The target is a PilZ domain-containing protein from Elstera cyanobacteriorum. Its site is a patch of strands and adjoining loops that mixes charged, polar and hydrophobic side chains, and the binder is a nanobody. Every structure and outcome here is a computed prediction, with nothing measured in a laboratory.

Target sequence: MAFSQRATRRYAGTANTPYNRHDKRYRDPVLRLDIGGRLYDTEDWGLGGFRVAGFRAPFTVGDHIDGIILNDTGSPAGRFTVQLVSTGGADTPARFRFHQLSDAAFELLQGYVLRPQ

Starting nanobody: QVQLVESGGGLVQAGGSLRLSCAASGFTSDDYHIAWYRQAPGKEREWVAAINMKTGTIRYADSVKGRFTISRDNAKNTVYLQMNSLKPEDTAVYYCNVIEKVAPGIWERYWGQGTQVTVSA

Structure prediction before any mutation:
């Protein structure tokens, strides 16, 4: 199934509203991510993006990077693209904003977010 | 360092069977996953099946469910992929892949060199 342009993207943000203004952040469950070929666990995440510690890769702030959410066998569970917002440092996690989420990735994340309270 | 050696590939007629082996060594922890990926000419490498070696959980790609079975021999640190009812579409280089937890929150990924599987019509 192809994404039509940005009008059909499956993330919580919209062009008219700062997505991250009202996003909740989740420390649990920890997501395991393949970002540009390297593996990271999330410090926290929400529908607008995530933070990871120890990010090291030859990317520049603003770059778009392909990624994959992995499940409990380390197998691909959903594809995404992110924009690198901040590289972080030794004591500060790198920050990423989702650019696109595949249907599988969105359904996975939305499932965690929509659990009954 | 983790070393991975795939074997068991070959040429087989459609409808036939093959068993692939992934012999793994050099782990530094007991928390790792072994997976099979495959890559056909001109295509991206795709995930096929995986086993979490710590918990025993097994998962399959939809395209191979019911035809492929992953199993393990813990004494030999070897994982097998039994491939039955093979189709020409299964023709690919099959790769063993490991993801190992090397520290809290830190994982490493390793690849084997691959073994060719060719399924003739």
């Amino acid at each position: 199934m192809a994404f039509s342009q940005r009008a059909t993207r499956r993330y919580a943000g919209t062009a008219n509203t700062p997505y991250n203004r009202h996003d909740k952040r989740y420390r649990d469950p920890v997501l395991r991510l393949d970002i540009g070929g390297r593996l990271y666990d999330t410090e926290d995440w929400g529908l607008g993006g995530f933070r990871v510690a120890g990010f090291r890769a030859p990317f520049t702030v603003g770059d778009h990077i392909d990624g994959i959410i992995l499940n409990d066998t380390g197998s691909p569970a959903g594809r995404f693209t992110v924009q690198l917002v901040s590289t972080g440092g030794a004591d500060t996690p790198a920050r990423f904003r989702f650019h696109q989420l595949s249907d599988a990735a969105f359904e996975l994340l939305q499932g965690y977010v929509l659990r009954p309270q | 360092q983790v070393q991975l050696v795939e074997s068991g590939g070959g040429l087989v007629q459609a409808g036939g069977s093959l068993r692939l082996s992934c012999a793994a060594s050099g782990f530094t922890s007991d928390d790792y996953h072994i997976a099979w990926y495959r890559q056909a000419p001109g295509k991206e490498r795709e995930w096929v099946a995986a086993i979490n070696m710590k918990t025993g959980t097994i998962r399959y790609a939809d395209s191979v469910k019911g035809r492929f079975t992953i199993s393990r021999d813990n004494a030999k640190n070897t994982v097998y992929l039994q491939m039955n009812s093979l189709k020409p579409e299964d023709t690919a280089v099959y790769y063993c892949n490991v993801i190992e937890k090397v520290a809290p929150g830190i994982w490493e990924r390793y690849w084997g060199q691959g073994t060719q599987v060719t399924v003739s019509a």

Numbering is sequential along each chain and follows no antibody scheme. At the start, the binder's CDR1, CDR2 and framework Trp47 gather around the target's loop from Asn71 to Pro76, while CDR3 reaches the target's strand residues Arg32, Asp34, Leu39 and Asp41. Each candidate makes replacements in the running best nanobody and is compared with it.

His33Asn, in CDR1, is expected to give a stronger binder and becomes the running best. Both side chains hydrogen bond to the target's Arg32 and Asp72 backbone and rest against Thr73, but only histidine touches Gly74. The smaller amide may make the same bonds with an easier fit.

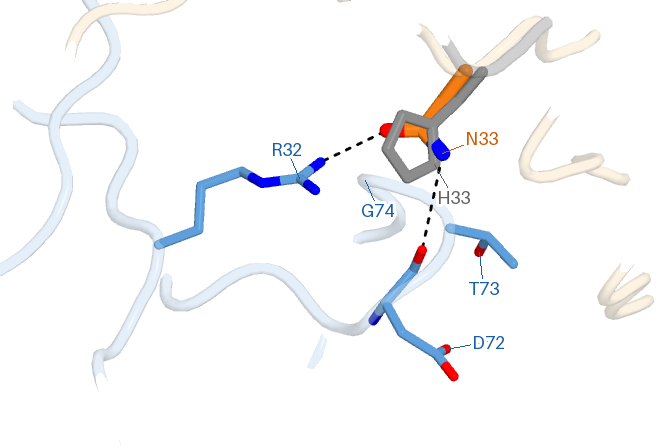
His33Asn, with the old side chain in gray, the new one in orange, and target Arg32, Asp72, Thr73 and Gly74 in blue. The close-ups each come from a single predicted structure, whose polar contacts are dashed; the discussion ignores those that don't recur across predictions.

With Thr28Ile, also in CDR1, predicted binding is about the same, and the running best stays. Neither residue keeps in contact with the target, which probably explains the indifference.

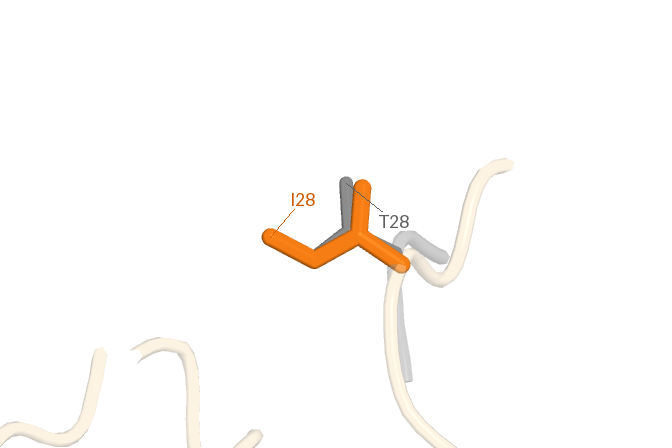
Thr28Ile, with no target residue near enough to draw.

Arg109Gln, in CDR3, is expected to make a much weaker binder. Arginine forms a salt bridge with the target's Asp34, whereas neutral glutamine only grazes Leu39. The backbone bond from binder Gly105 to target Asp41 also disappears, suggesting that the charge pair helps hold CDR3 in place. Arg109 stays.

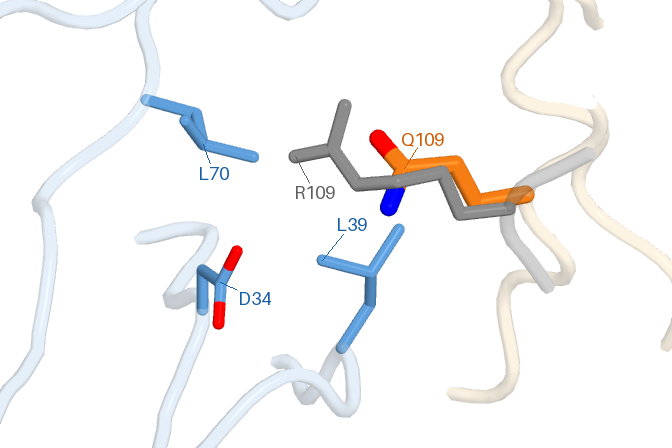
Arg109Gln beside target Asp34, Leu39 and Leu70.

Combining Arg59Tyr in CDR2 with Glu108Pro and Arg109Trp in CDR3 gives what is expected to be a much weaker binder, and it is dropped. The arginines it removes pair with the target's Asp72 and Asp34, while binder Glu108 only brushes target Leu39. Losing those salt bridges is a plausible cause, but the candidate cannot be placed reliably, so its contacts are unknown.

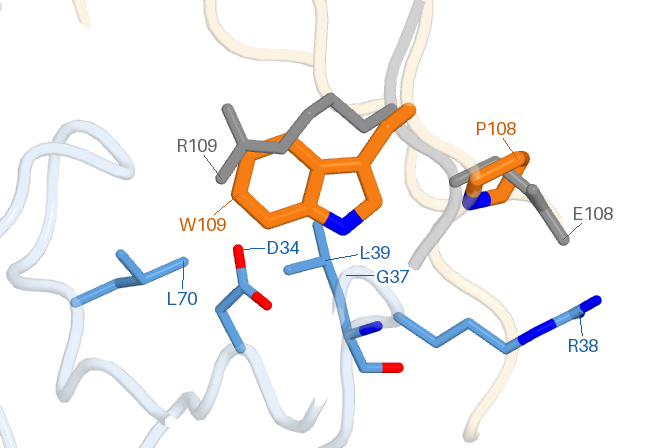
Arg109Trp and Glu108Pro laid onto the earlier design's pose, near target Asp34, Arg38 and Leu39.

A candidate with Ala50Val in CDR2 and Ile99Thr and Arg109Asp in CDR3 is also expected to bind far more weakly. In the running best, which stays, Ala50 skims the target's Thr73 and Ser75, and Ile99 lies against its Leu39 and Gly74. No dependable arrangement emerges for the candidate. Threonine may weaken that hydrophobic contact, and aspartate may repel the target's Asp34.

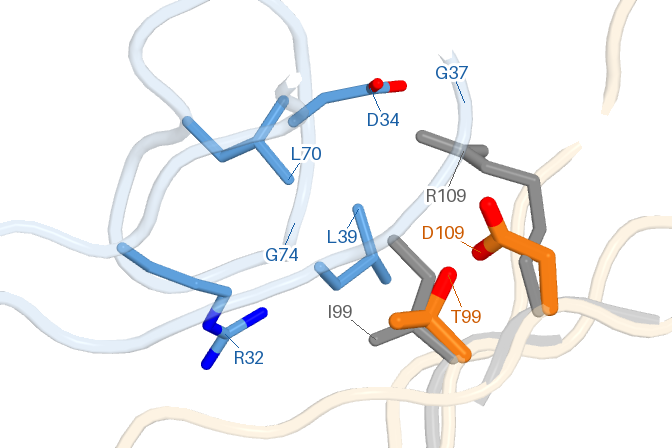
Arg109Asp and Ile99Thr laid onto the earlier design's pose, near target Asp34, Leu39 and Gly74.

Thr28Ile and Asn33Arg in CDR1, with Met53Gly in CDR2, are expected to yield a much weaker binder and are set aside. Of the original residues, only Asn33 steadily engages the target. A long, positive side chain there could conflict with the target's Arg32, though the candidate's placement is too uncertain to tell.

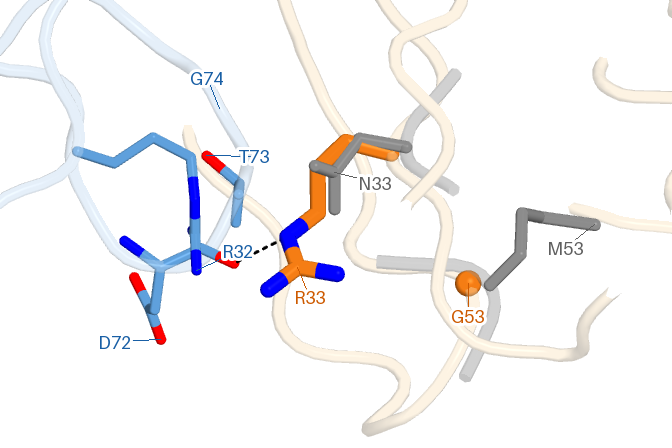
Asn33Arg and Met53Gly with target Arg32, Asp72 and Thr73.

Asn33Glu alone is expected to produce a much weaker binder, so asparagine stays. Glutamate forms a salt bridge with the target's Arg32 and still meets Thr73, but loses the bond to the Asp72 backbone. Unlike an amide, a carboxylate cannot donate a hydrogen bond to a backbone carbonyl, and the new charge pair apparently does not compensate.

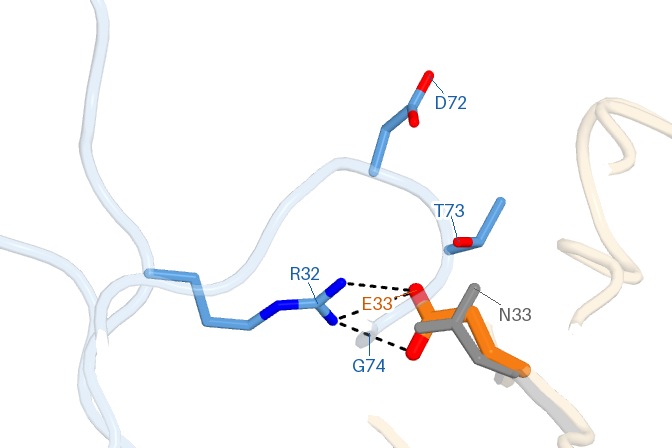
Asn33Glu among target Arg32, Asp72, Thr73 and Gly74.

Together, the CDR1 replacements Thr28Leu, Asn33Arg and Ile34Val are expected to make a weaker binder, and none is kept. Arg33 retains the contacts with the target's Asp72 backbone and Thr73, but puts a positive charge near Arg32 where there was a hydrogen bond. Binder Ile99 also leaves target Gly74. Binder positions 28 and 34 make no lasting contact, so repulsion is the likeliest explanation.

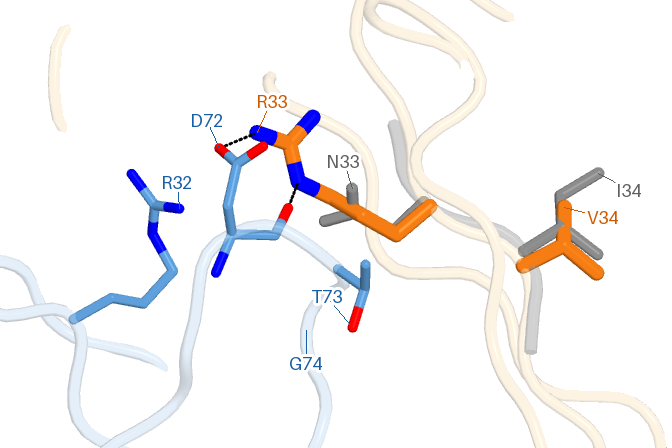
Asn33Arg and Ile34Val with target Arg32, Asp72 and Thr73.

With Arg59Tyr in CDR2 and Gly105Lys and Ile106Glu in CDR3, the nanobody is expected to be a far weaker binder, and the running best stands. The candidate has no trustworthy placement. It gives up the arginine that pairs with target Asp72, and adds charges where glycine bonded to the target's Asp41 backbone and isoleucine lightly touched its Leu39, Tyr40, Ala53 and Gly54. Any of these could contribute.

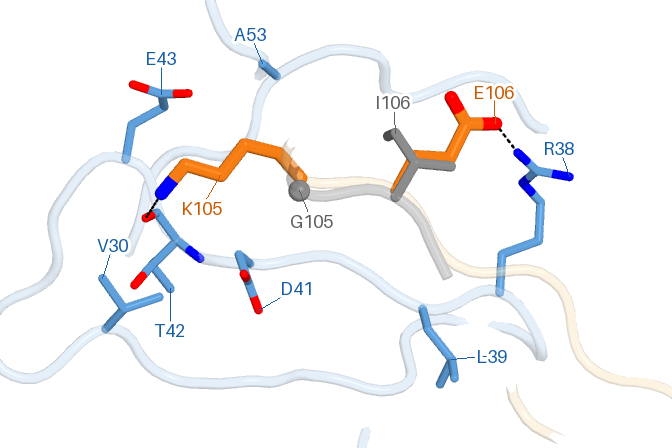
Gly105Lys and Ile106Glu near target Leu39, Asp41, Glu43 and Ala53.

Asn52Arg and Met53Ile in CDR2, with Gly105Asn in CDR3, are expected to give a stronger binder, and all are carried forward. Arg52 stays against the target's Thr73, but gives up a bond to the Asp72 backbone and sits near the like-charged Arg32. Ile53, like the methionine, has no steady contact, and Asn105 keeps the backbone bond to target Asp41. The benefit may be indirect: binder Asn33 gains a bond to the target's Thr73 backbone, and binder Lys101 gains a salt bridge with its Asp41.

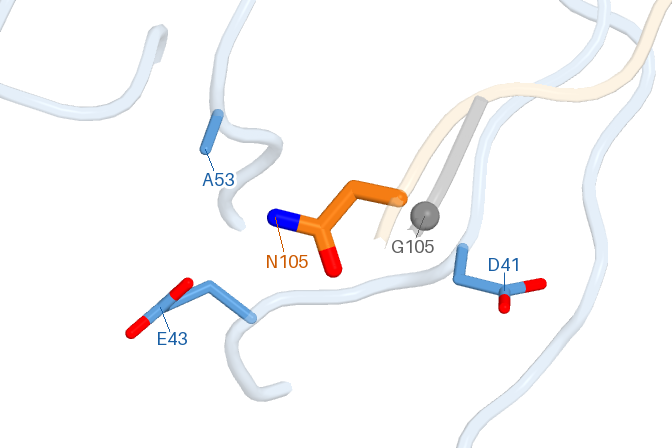
Gly105Asn beside target Asp41, Glu43 and Ala53.

Asn33Thr, Ala50Gly and Pro104Leu, one in each CDR, are expected to leave a much weaker binder and are discarded. Thr33 still bonds to the target's Asp72 backbone, but no longer to Arg32 or the Thr73 backbone, perhaps because it is too short. Binder positions 50 and 104 touch only lightly before and after. Framework Tyr37 and Trp47 gain bonds to the target loop's backbone, while Trp47 loses its bond to target Ser75, suggesting that the loop sits differently.

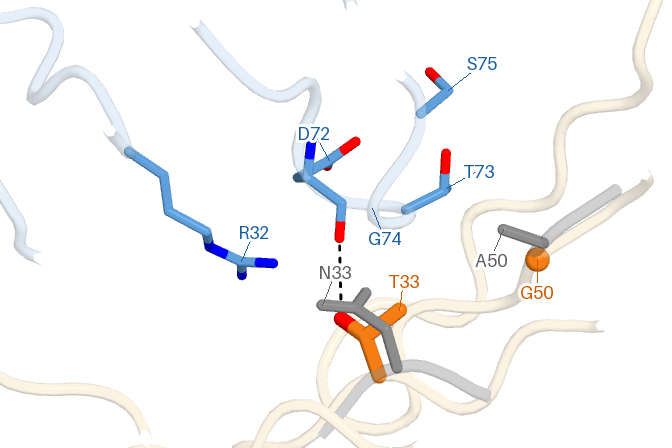
Asn33Thr and Ala50Gly with target Arg32 and the loop from Asp72 to Ser75.

Arg52Gly on its own is expected to make a much weaker binder, so arginine remains. Arginine lies against the target's Thr73, which glycine scarcely reaches. That packing appears to be worth more than relief from the nearby charge of target Arg32, although glycine may also loosen CDR2.

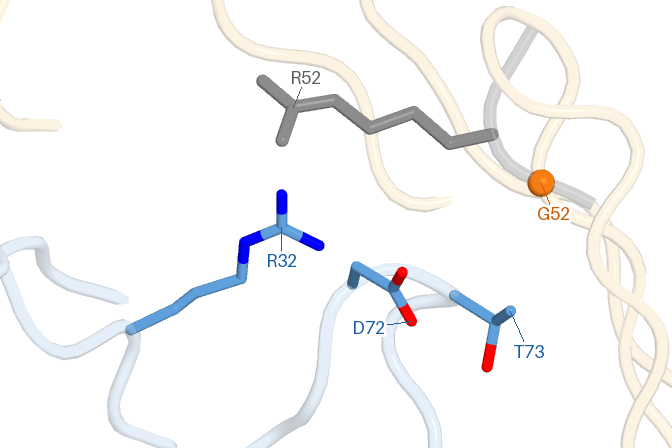
Arg52Gly beside target Arg32, Asp72 and Thr73.

The candidate carrying Ile34Met in CDR1 and Val102Ile and Pro104Ser in CDR3 is expected to be a stronger binder and becomes the running best. Positions 34 and 102 have no steady target contact in either form, and serine, like proline, just grazes the target's Asp41. These contacts do not explain the gain.

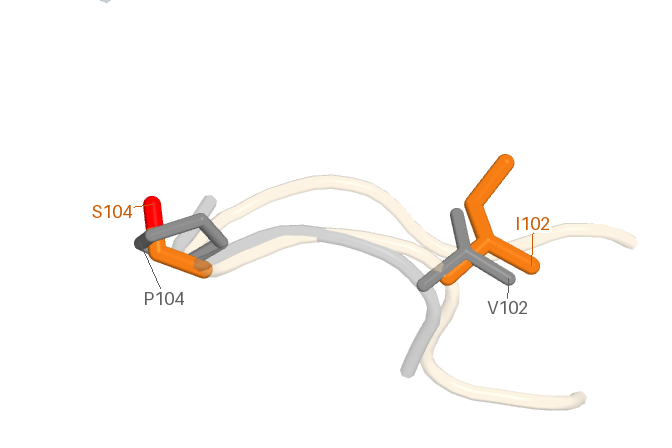
Pro104Ser and Val102Ile, with no target residue close enough to show.

Thr57Arg, in CDR2, leaves expected binding essentially unchanged and is not adopted. Arginine keeps threonine's contact with the target's Thr73 and adds a salt bridge to Asp72. Binder Arg59 already pairs with that aspartate, so another partner may add little.

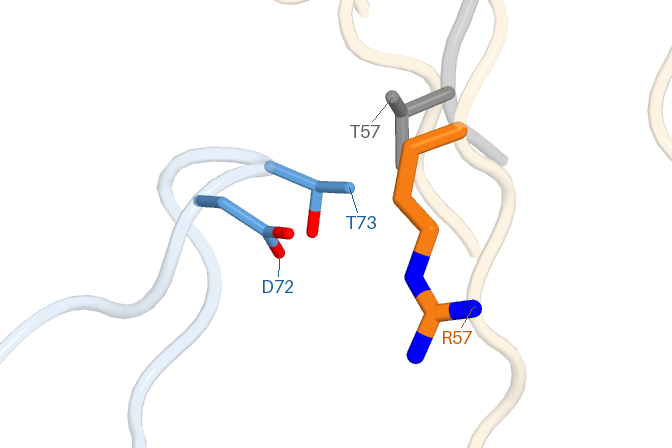
Thr57Arg next to target Asp72 and Thr73.

Thr57Val, joined by Ile99Val and Ile106Met in CDR3, is expected to give a far weaker binder and is dropped. In the running best, Thr57 meets the target's Thr73, Ile99 its Leu39 and Gly74, and Ile106 its Tyr40. The candidate settles into no reliable position. Even conservative changes of shape may spoil close packing when made together.

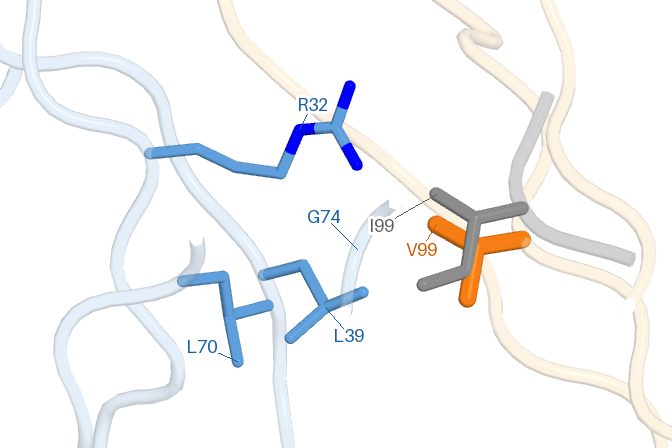
Ile99Val among target Arg32, Leu39, Leu70 and Gly74.

With Asn33Val, Arg52Asn and Asn105Gly, a much weaker binder is expected, and the running best holds. Valine touches the target's Thr73, but its side chain cannot make asparagine's hydrogen bonds. Asn52 trades packing on target Thr73 for a bond to the Asp72 backbone, and Gly105 lacks the bond that Asn105 now makes to the target's Ala53 backbone. Binder Lys101 also loses its salt bridge, so the damage seems widely spread.

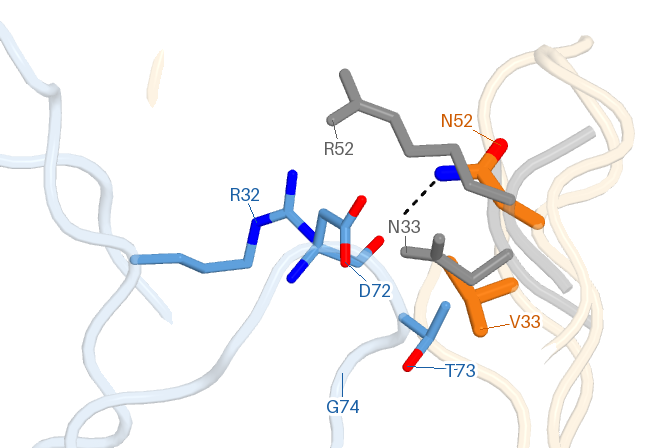
Asn33Val and Arg52Asn with target Arg32, Asp72 and Thr73.

Asn33Ala, Arg52Asn and Ser104Pro are likewise expected to make a much weaker binder and are not kept. The predicted complex is too uncertain for contacts to be read. Alanine cannot supply side-chain bonds to the target's Arg32 and loop backbone, and losing binder Arg52 may compound that.

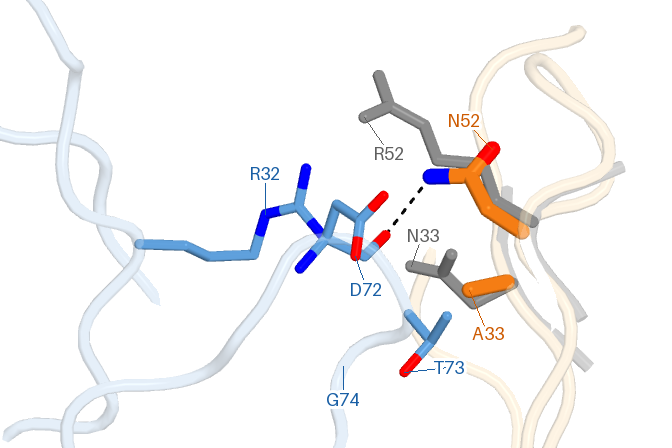
Asn33Ala and Arg52Asn near target Arg32, Asp72, Thr73 and Gly74.

A nanobody with Asn33Glu, Arg52Asp and Asn105Gly is expected to be a far weaker binder, and it too is set aside. It finds no credible position on the target. Asn33Glu was already costly alone, and acidic side chains gathered near the target's Asp72 could repel it.

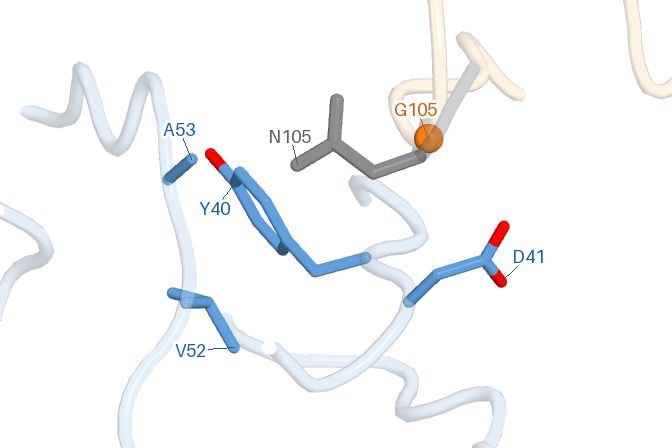
Asn105Gly beside target Tyr40, Asp41, Val52 and Ala53.

Met34Ile, Arg52Asn and Ile106Val together are expected to give a much weaker binder, leaving the running best in place. Position 34 stays out of contact, and Asn52 touches target Thr73 and bonds to the Asp72 backbone, but the shorter Val106 no longer reaches target Tyr40. Binder Asn33 and Asn105 also lose their bonds to the backbones of target Thr73 and Ala53, respectively. Arg52 may help position Asn33, though this candidate does not isolate that effect.

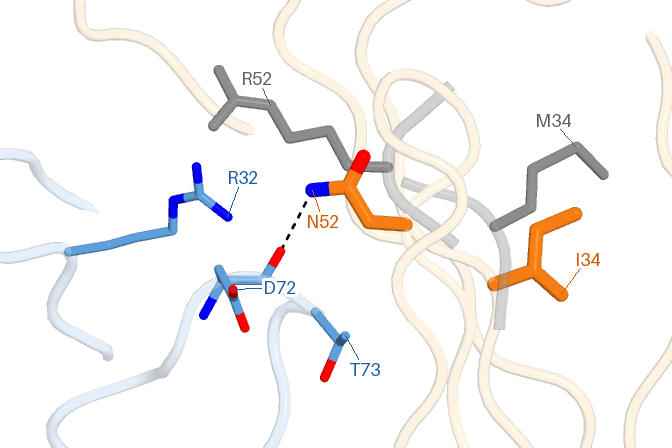
Arg52Asn and Met34Ile with target Arg32, Asp72 and Thr73.

The best design overall carries His33Asn, Ile34Met, Asn52Arg, Met53Ile, Val102Ile, Pro104Ser and Gly105Asn. It is expected to be a much stronger binder than the start, and its interface is predicted with confidence.

Final nanobody: QVQLVESGGGLVQAGGSLRLSCAASGFTSDDYNMAWYRQAPGKEREWVAAIRIKTGTIRYADSVKGRFTISRDNAKNTVYLQMNSLKPEDTAVYYCNVIEKIASNIWERYWGQGTQVTVSA

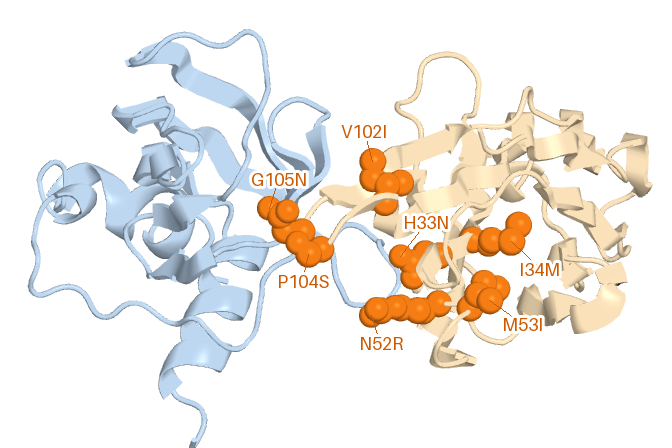
The whole final complex, with the target in pale blue, the binder in pale orange, and side chains that differ from the start as orange spheres.

The predictions favor a binder that holds both the target's loop and its strands. At the loop, they favor a compact, neutral amide at binder position 33, able to bond to target Arg32 and the Asp72 and Thr73 backbone. Around it, binder Arg52, Thr57 and Arg59 lie against target Thr73, with Arg59 also pairing with target Asp72, and binder Trp47 covers target Ser75 and Pro76.

On the strands, they favor positive side chains facing the target's aspartates: Arg109 for Asp34 and, less directly tested, Lys101 for Asp41. The binder's hydrophobic Ile99, Ile106 and Trp107 cover the surface around target Leu39 and Tyr40, while its Asn105 bonds to the target's backbone. The predictions argue against removing the charge at position 109, placing glycine at 52 or placing glutamate at 33. Combined replacements also caution against the other side chains tried at 33, tyrosine at 59 and trimming the CDR3 isoleucines at 99 and 106. An added salt bridge is not in itself enough to strengthen predicted binding, particularly when it costs a hydrogen bond to the target's backbone.